Researcher: The target is the flagellar FliJ protein from Ruthenibacterium: MKKFEFSLQKMQRYKQQILDKEKALLAALQNKRDRIQNQIAGLEAFLVEQSHELQARQAKGMSAAELAGHNFIVQNTRTRLEDLRLELLNAEKELEEQRKIVMQASQEVKSIDKLEEKQLEEYQLEASRAENEERMEMLTMTK

The starting design is an 88-residue minibinder: MTEEELDELFEEILEEQEEFMEAAIEEAADDPDFDEEEFIEQLATAAEKLALVDVAADGEPSPEAKRRLRRRALRVARRAYRRVKRRR

This is the structural model for those sequences.
């Protein structure tokens, strides 16, 4: 009995390799987006802390130099946040584009996998029919 | 991250802040009670905190890395002060 051979096995392996590669890139882009989100959250928390420190210092009286120092902190942090928010938008665009690439590659692998399933079913049916026919031939060879 | 890569990142972060330090020094320079060393320490402490938040996702730096960051932040703040003083 012939062993099952899928006619597009090389293409199937190639498409699976592409899917695996694109999934790895997706994970890297998710990590990049998450790091930017964490940086933004950290700087936002820092601004809240600085607002509380300003209120406490104003209650005690605040020099012009102290106010200038506070303004440096707030302005620098806000500028950094603006840059990070733009980086986040770009990272989210890259991530969404990569999700579409992974979806398409996954559908191509699924299509080839379904063709393999059909060929395997046809092979199994033919193998069963050949086995039954051989059995019937053996039964008729009594003479 | 290696200690060398972390130090290079800190240096890059601190150099981006130098112009903001100069602006803060310009605003403070007309204060008759201005204490140069106290203000430089304030700017360095703020810059240090910002740099540590920027790298927090990569793990907490060693105490030695934090000491190096502090020294570099002070160096940058003093350089910013000298540049403002030269212009005035």
């Amino acid at each position: 009995m012939k062993k099952f051979e899928f006619s597009l096995q090389k293409m199937q392996r190639y498409k699976q390799q592409i899917l695996d590669k694109e999934k790895a890139l997706l994970a890297a882009l998710q990590n990049k987006r998450d790091r930017i989100q964490n940086q933004i959250a950290g700087l936002e928390a820092f601004l809240v802390e600085q607002s509380h420190e300003l209120q406490a210092r104003q209650a005690k009286g605040m020099s012009a130099a102290e106010l200038a120092g506070h303004n440096f902190i707030v302005q620098n942090t806000r500028t950094r946040l603006e840059d990070l928010r733009l980086e986040l938008l770009n990272a989210e665009k890259e991530l969404e584009e990569q999700r579409k690439i992974v979806m398409q590659a996954s559908q191509e692998v699924k299509s080839i996998d379904k063709l393999e399933e059909k060929q395997l079913e046809e092979y199994q049916l033919e193998a069963s029919r050949a086995e039954n026919e051989e059995r019937m031939e053996m039964l008729t060879m009594t003479k | 991250m290696t200690e060398e890569e972390l130090d290079e990142l800190f240096e890059e972060i601190l150099e981006e802040q130098e112009e903001f330090m100069e602006a803060a020094i310009e605003e403070a320079a007309d204060d008759p009670d201005f204490d140069e060393e106290e203000f430089i320490e304030q700017l360095a402490t703020a810059a240090e905190k910002l740099a540590l938040v920027d790298v927090a996702a990569d793990g907490e730096p060693s105490p030695e890395a934090k000491r190096r960051l502090r020294r570099r932040a002070l160096r940058v703040a003093r350089r910013a002060y000298r540049r403002v003083k030269r212009r005035r």

Where do they meet?

Modeller: On a helical face of the target. The binder's first helix lays Phe20 and Met21 against target Phe72. Its second runs past target Ile73 and Phe46, and its Asp54 and Asp58 pair with target Arg80 and Arg35. All structures and outcomes here are computed predictions, untested by experiment.

Researcher: Each step edits the binder's best design so far, the incumbent. In what direction, if any, would Phe20 to Ile with Ala46 to Asp move binding?

Modeller: Downward, by prediction, so neither is kept. Phe20 rested on target Phe72, Asn76 and Thr79, and Ala46 on target Phe72 and Ile73. The variant has no reliable placement. Burying a carboxylate against those hydrophobic residues could be costly, but either edit may be responsible.

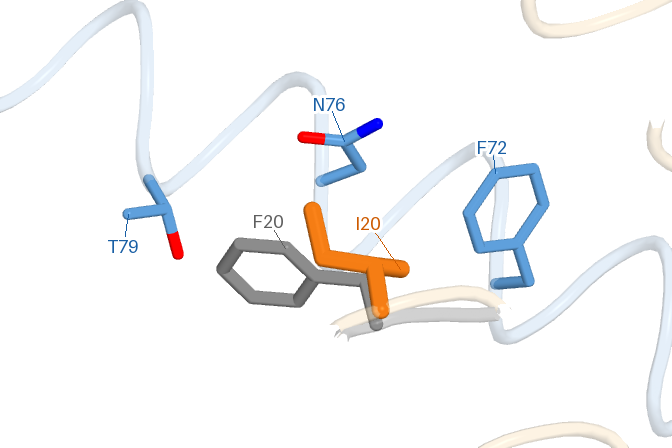
Phe20 to Ile, overlaid on the earlier pose near target Phe72, Asn76 and Thr79, with the old side chain gray, the new orange and target residues blue. In every panel, a dashed line is a polar contact in that particular model; the text counts only contacts that most of the models share.

Researcher: True or false: Gln17 to Met, Leu50 to Ser, Val53 to Gln and Asp54 to Gln together would favor binding.

Modeller: False; predicted binding is about the same, and the incumbent stays. Met17 adds contact with target Phe72, and Gln53 hydrogen-bonds to the backbone of target Gly42. Ser50 and Gln54 both hydrogen-bond to target Asn76, but Leu50's packing and the salt bridges to target Arg80 and Arg35 disappear. Gains and losses may cancel.

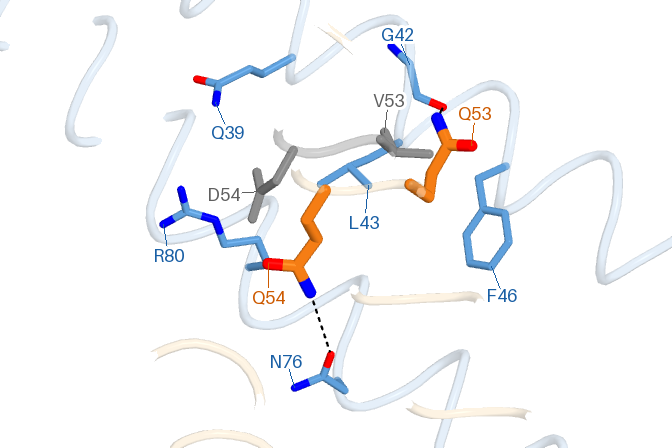
Val53 to Gln and Asp54 to Gln, with target Gln39, Gly42, Phe46, Asn76 and Arg80.

Researcher: Is Leu50 to Val alone expected to increase affinity?

Modeller: No; little change is expected, and Leu stays. It spans target Phe46, Asn76 and Thr77, while the shorter Val reaches only Phe46. Binder Ala47 and Val53 pick up packing, which may compensate.

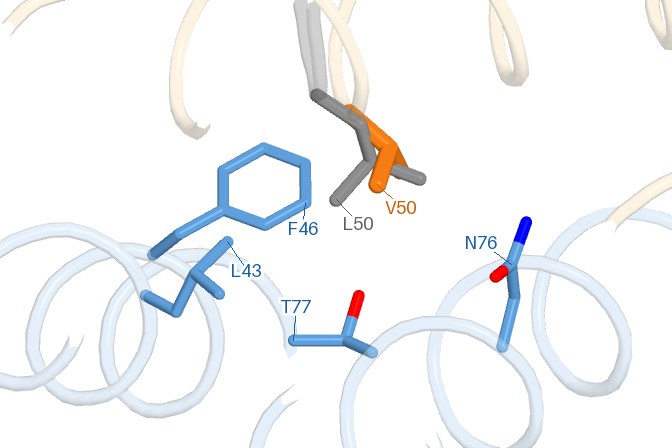
Leu50 to Val, with target Leu43, Phe46, Asn76 and Thr77.

Researcher: Say whether Phe20 to Ile with Glu27 to Asp hurts or helps.

Modeller: It hurts predicted binding, and both are dropped. Glu27 only grazed target Ala68 and Asn71, whereas Phe20 lay against target Phe72. Again no dependable pose emerges. Suspicion falls on Ile20, common to both setbacks, though it never appears alone.

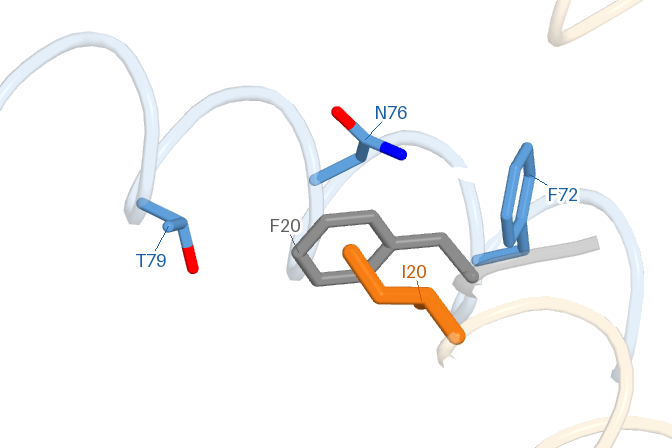
Phe20 to Ile, with target Phe72, Asn76 and Thr79.

Researcher: Would Gln42 to Arg, in the second helix, tighten or loosen the grip?

Modeller: Neither, the prediction suggests, so Gln remains. It sits at the fringe of the interface. Arg reaches target Glu66 but also brings its positive charge near target Arg57, perhaps offsetting the gain.

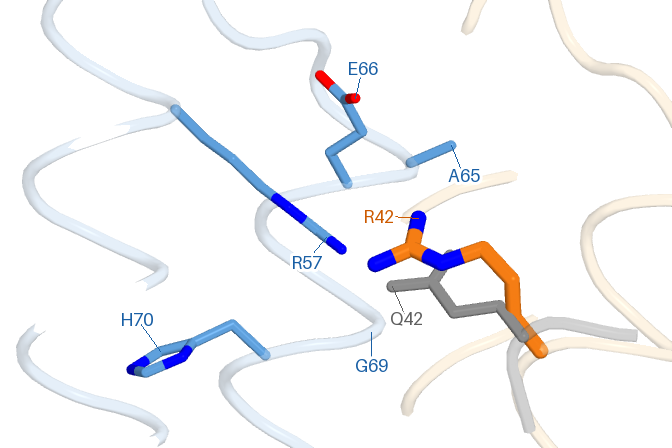
Gln42 to Arg, with target Arg57, Ala65 and Glu66.

Researcher: Which way would Ala28 to Val move binding?

Modeller: Upward, in the prediction, making this the incumbent. Ala28, in the first helix, touched target Ala65; Val covers Ala64 too. Those small side chains plausibly leave room for a larger hydrophobic partner. The gain comes despite binder Asp31 losing a hydrogen bond to the backbone of target Ala65.

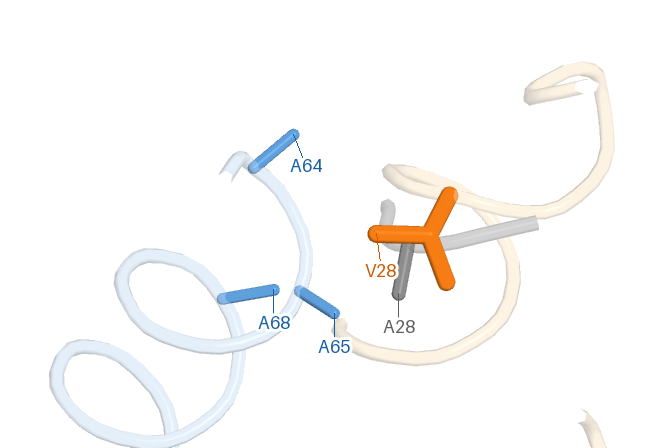
Ala28 to Val, with target Ala64, Ala65 and Ala68.

Researcher: True or false: Lys49 to Arg would favor binding.

Modeller: False; modelled binding is essentially unaffected, and the edit is not kept. In this incumbent Lys49 has no consistent partner. Arg lies against target Phe46 and forms salt bridges with target Glu49 and Glu53. The chemistry looks suitable, so the contacts don't explain the flat result.

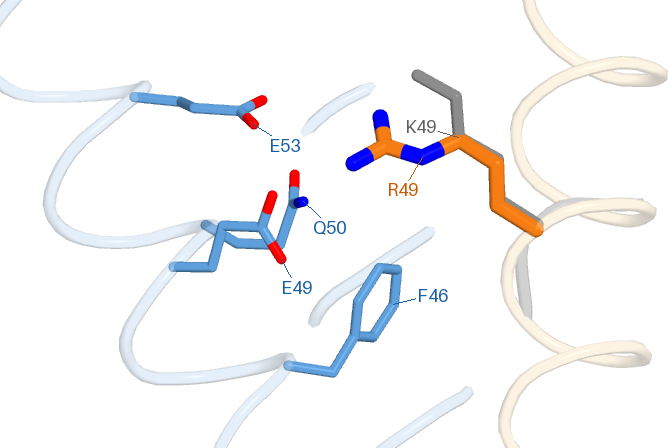
Lys49 to Arg, with target Phe46, Glu49 and Glu53.

Researcher: Are Phe20 to Gly and Asp58 to Phe together expected to increase affinity?

Modeller: Yes, an increase is expected, and both carry forward. Gly20 gives up nearly all the ring's packing around target Phe72 and Asn76. In the second helix, Phe58 trades a salt bridge with target Arg35 for packing on Arg35 and Gln39; aromatic rings can lie well along such long side chains. The credit can't be divided, but position 20 evidently can do without a ring.

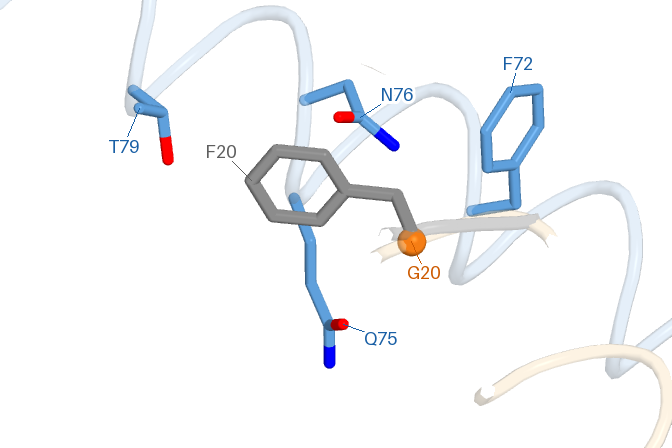
Phe20 to Gly, with target Phe72, Gln75, Asn76 and Thr79.

Researcher: Does Ala46 to Lys hurt or help?

Modeller: It helps greatly, by prediction, and joins the incumbent. Ala touched target Phe72 and Ile73. Lys lies along target Gly69 and Ile73, and binder Leu50 now reaches Ile73 as well. No salt bridge appears, so I infer that the long hydrocarbon stem fills space beside the target's glycine.

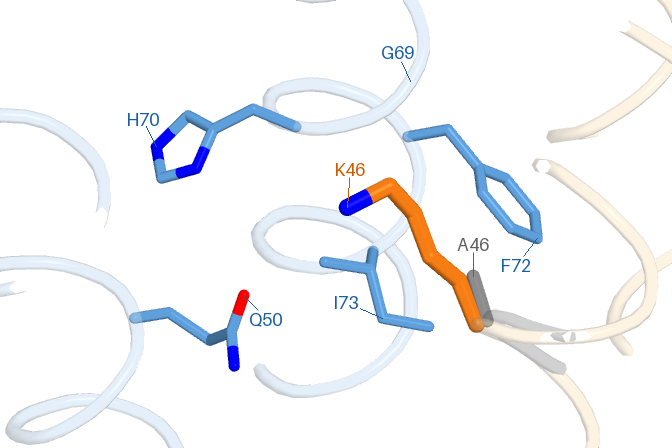
Ala46 to Lys, with target Gly69, His70, Phe72 and Ile73.

Researcher: Would Gly20 to Asn with Phe58 to Tyr tighten or loosen the grip?

Modeller: Probably neither, as modelled, so the incumbent stands. Asn20 restores packing on target Phe72 and Asn76 and hydrogen-bonds to the latter, as binder Gln17 now does. Tyr58 rests on target Arg35 just as Phe did. The new hydrogen bonds may merely replace bonds to water.

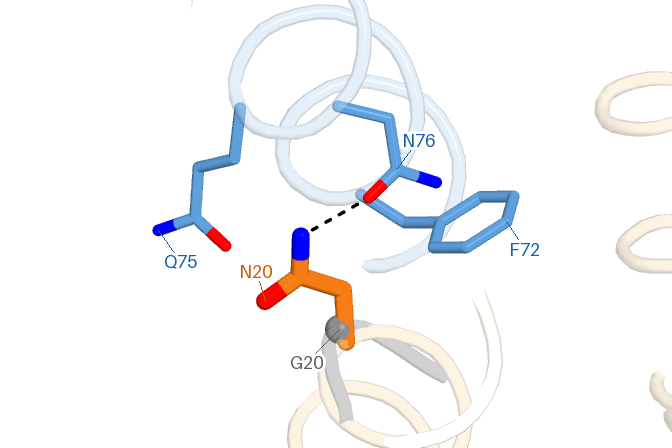
Gly20 to Asn, with target Phe72, Gln75 and Asn76.

Researcher: In what direction would Gly20 to Ile with Asp54 to Glu move binding?

Modeller: Sharply downward, by prediction; both are discarded. Ile20 contacts target Phe72, Gln75 and Asn76, which Gly hardly reached. The longer Glu54 keeps the salt bridge to target Arg80 but loses the hydrogen bonds to target Gln39. That loss may matter, although Gln54 shed them earlier without overall harm. Ile20's branched shape is also suspect.

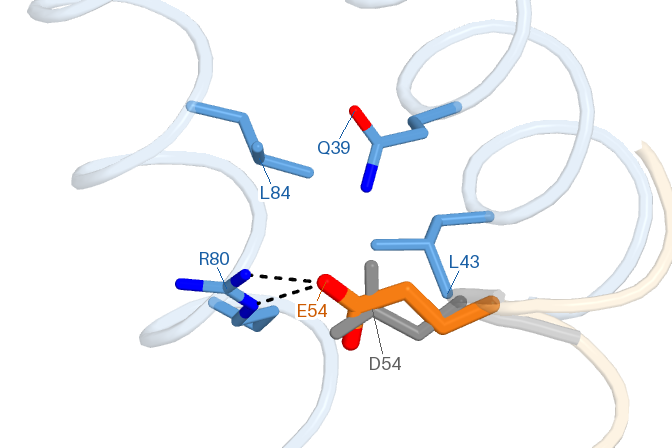
Asp54 to Glu, with target Gln39, Leu43, Arg80 and Leu84.

Researcher: True or false: Lys46 to Gln would favor binding.

Modeller: False; it is predicted to disfavor binding, so Lys stays. Gln keeps target Ile73 and touches Phe72, but leaves Gly69. This suggests that Lys's reach matters, though its charge may contribute too.

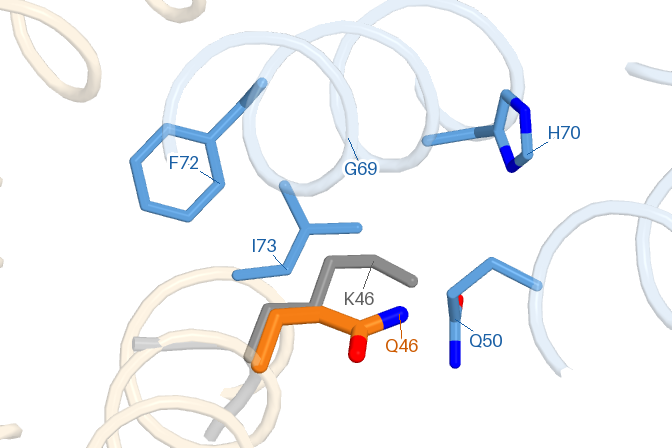
Lys46 to Gln, with target Gly69, Phe72 and Ile73.

Researcher: Are Leu9 to His, Ile13 to Leu, Gln17 to Met and Lys49 to Arg together expected to increase affinity?

Modeller: Yes, a gain is expected, and all four enter the incumbent. In the first helix, positions 9 and 13 had no stable contacts; now His9 brushes target Arg80 and Leu13 packs against it. Met17 offers a less polar surface to the same partners as Gln, target Phe72 and Asn76. Arg49 adds salt bridges to target Glu49 and Glu53. It made little difference alone earlier, and no single edit can claim this gain.

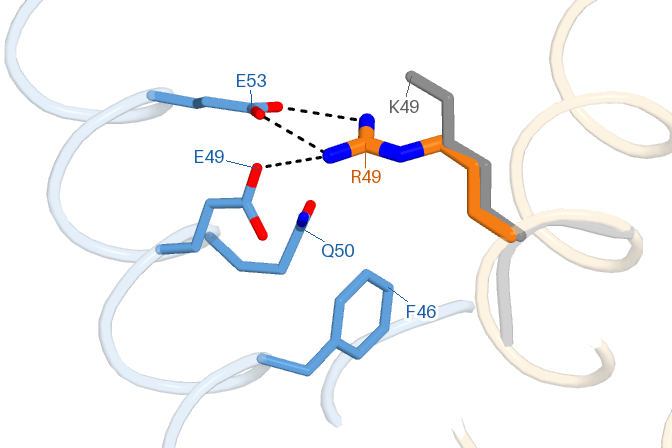
Lys49 to Arg, with target Phe46, Glu49 and Glu53.

Researcher: Say whether Glu16 to Gln hurts or helps.

Modeller: Neither, in the prediction, and Glu is retained. It sits in the first helix near the like charge of target Asp83. Gln removes that pairing and only skims target Asn76, so the repulsion is probably minor.

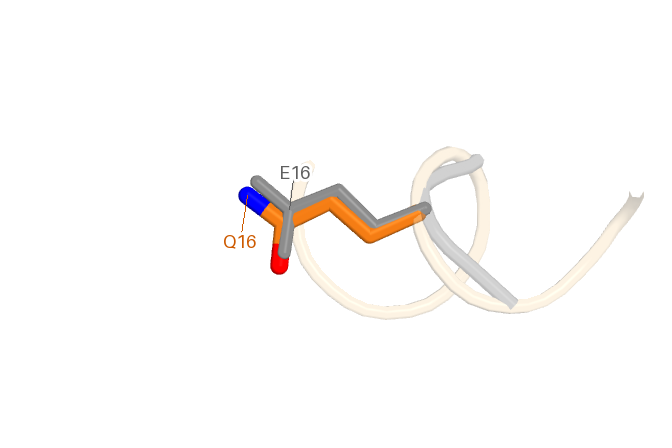
Glu16 to Gln, with no target residue near enough to draw.

Researcher: Would Leu13 to Val, Gln42 to Met, Leu50 to Ile and Asp54 to Tyr tighten or loosen the grip?

Modeller: Loosen it greatly, as modelled; none is kept. Val13 still meets target Arg80, and Met42 stays peripheral. Ile50 loses target Leu43 and Thr77. Tyr54 packs on target Gln39, Arg80 and Leu84 but gives up the salt bridge and side-chain hydrogen bond, while binder Phe58 loses Gln39. Bulk at 54 may disturb this polar cluster, though the edits can't be separated.

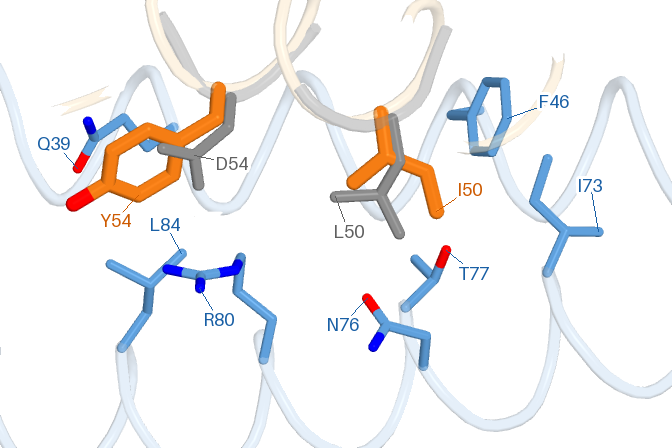
Leu50 to Ile and Asp54 to Tyr, with target Gln39, Phe46, Ile73, Thr77 and Arg80.

Researcher: Which way would Phe58 to Met move binding?

Modeller: Predicted binding stays about level, so Phe remains. Met covers the same target residues, Arg35 and Gln39, suggesting that a sizeable nonpolar side chain suffices without a ring.

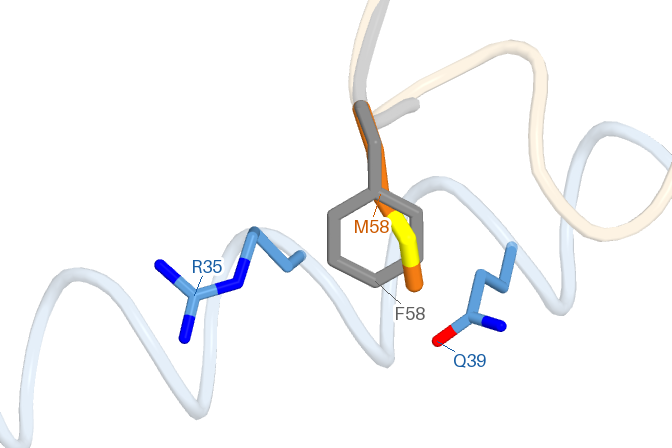
Phe58 to Met, with target Arg35 and Gln39.

Researcher: Which design is best overall?

Modeller: The one carrying His9, Leu13, Met17, Gly20, Val28, Lys46, Arg49 and Phe58. It is predicted to bind far better than the start, with a confidently modelled interface: MTEEELDEHFEELLEEMEEGMEAAIEEVADDPDFDEEEFIEQLATKAERLALVDVAAFGEPSPEAKRRLRRRALRVARRAYRRVKRRR

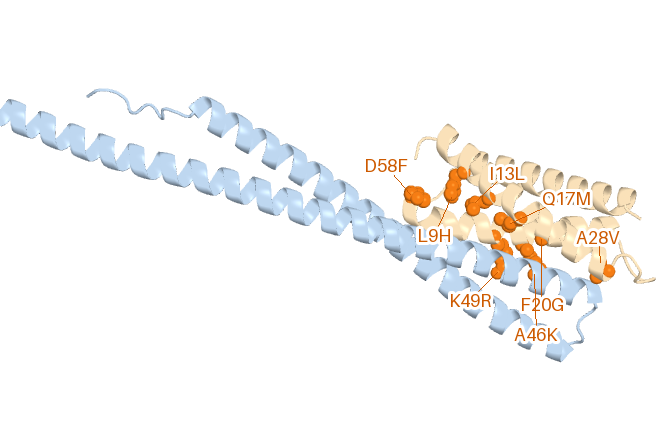
The final complex, with the target pale blue, the binder pale orange and side chains changed from the start as orange spheres.

Researcher: What does this target want from a binder?

Modeller: The predictions favor nonpolar cover along its helical face. The clearest evidence supports Lys at binder position 46, reaching target Gly69 and Ile73, and Val at 28, over target Ala64 and Ala65. Binder Met17, Met21 and Leu43 surround target Phe72, while binder Leu50 and Val53 cover target Phe46.

They also favor keeping binder Asp54 between target Gln39 and Arg80, with Phe, Tyr or Met at 58 against target Arg35. Binder Leu13 and Arg49 suit their surroundings, but improve the prediction only within a group. Position 20 accepts Gly or Asn.

They disfavor Gln in place of Lys46. Ile20, Asp46, and Glu or Tyr at 54 also look best avoided, though each appears only alongside other edits. Extra salt bridges or hydrogen bonds alone do not guarantee better predicted binding.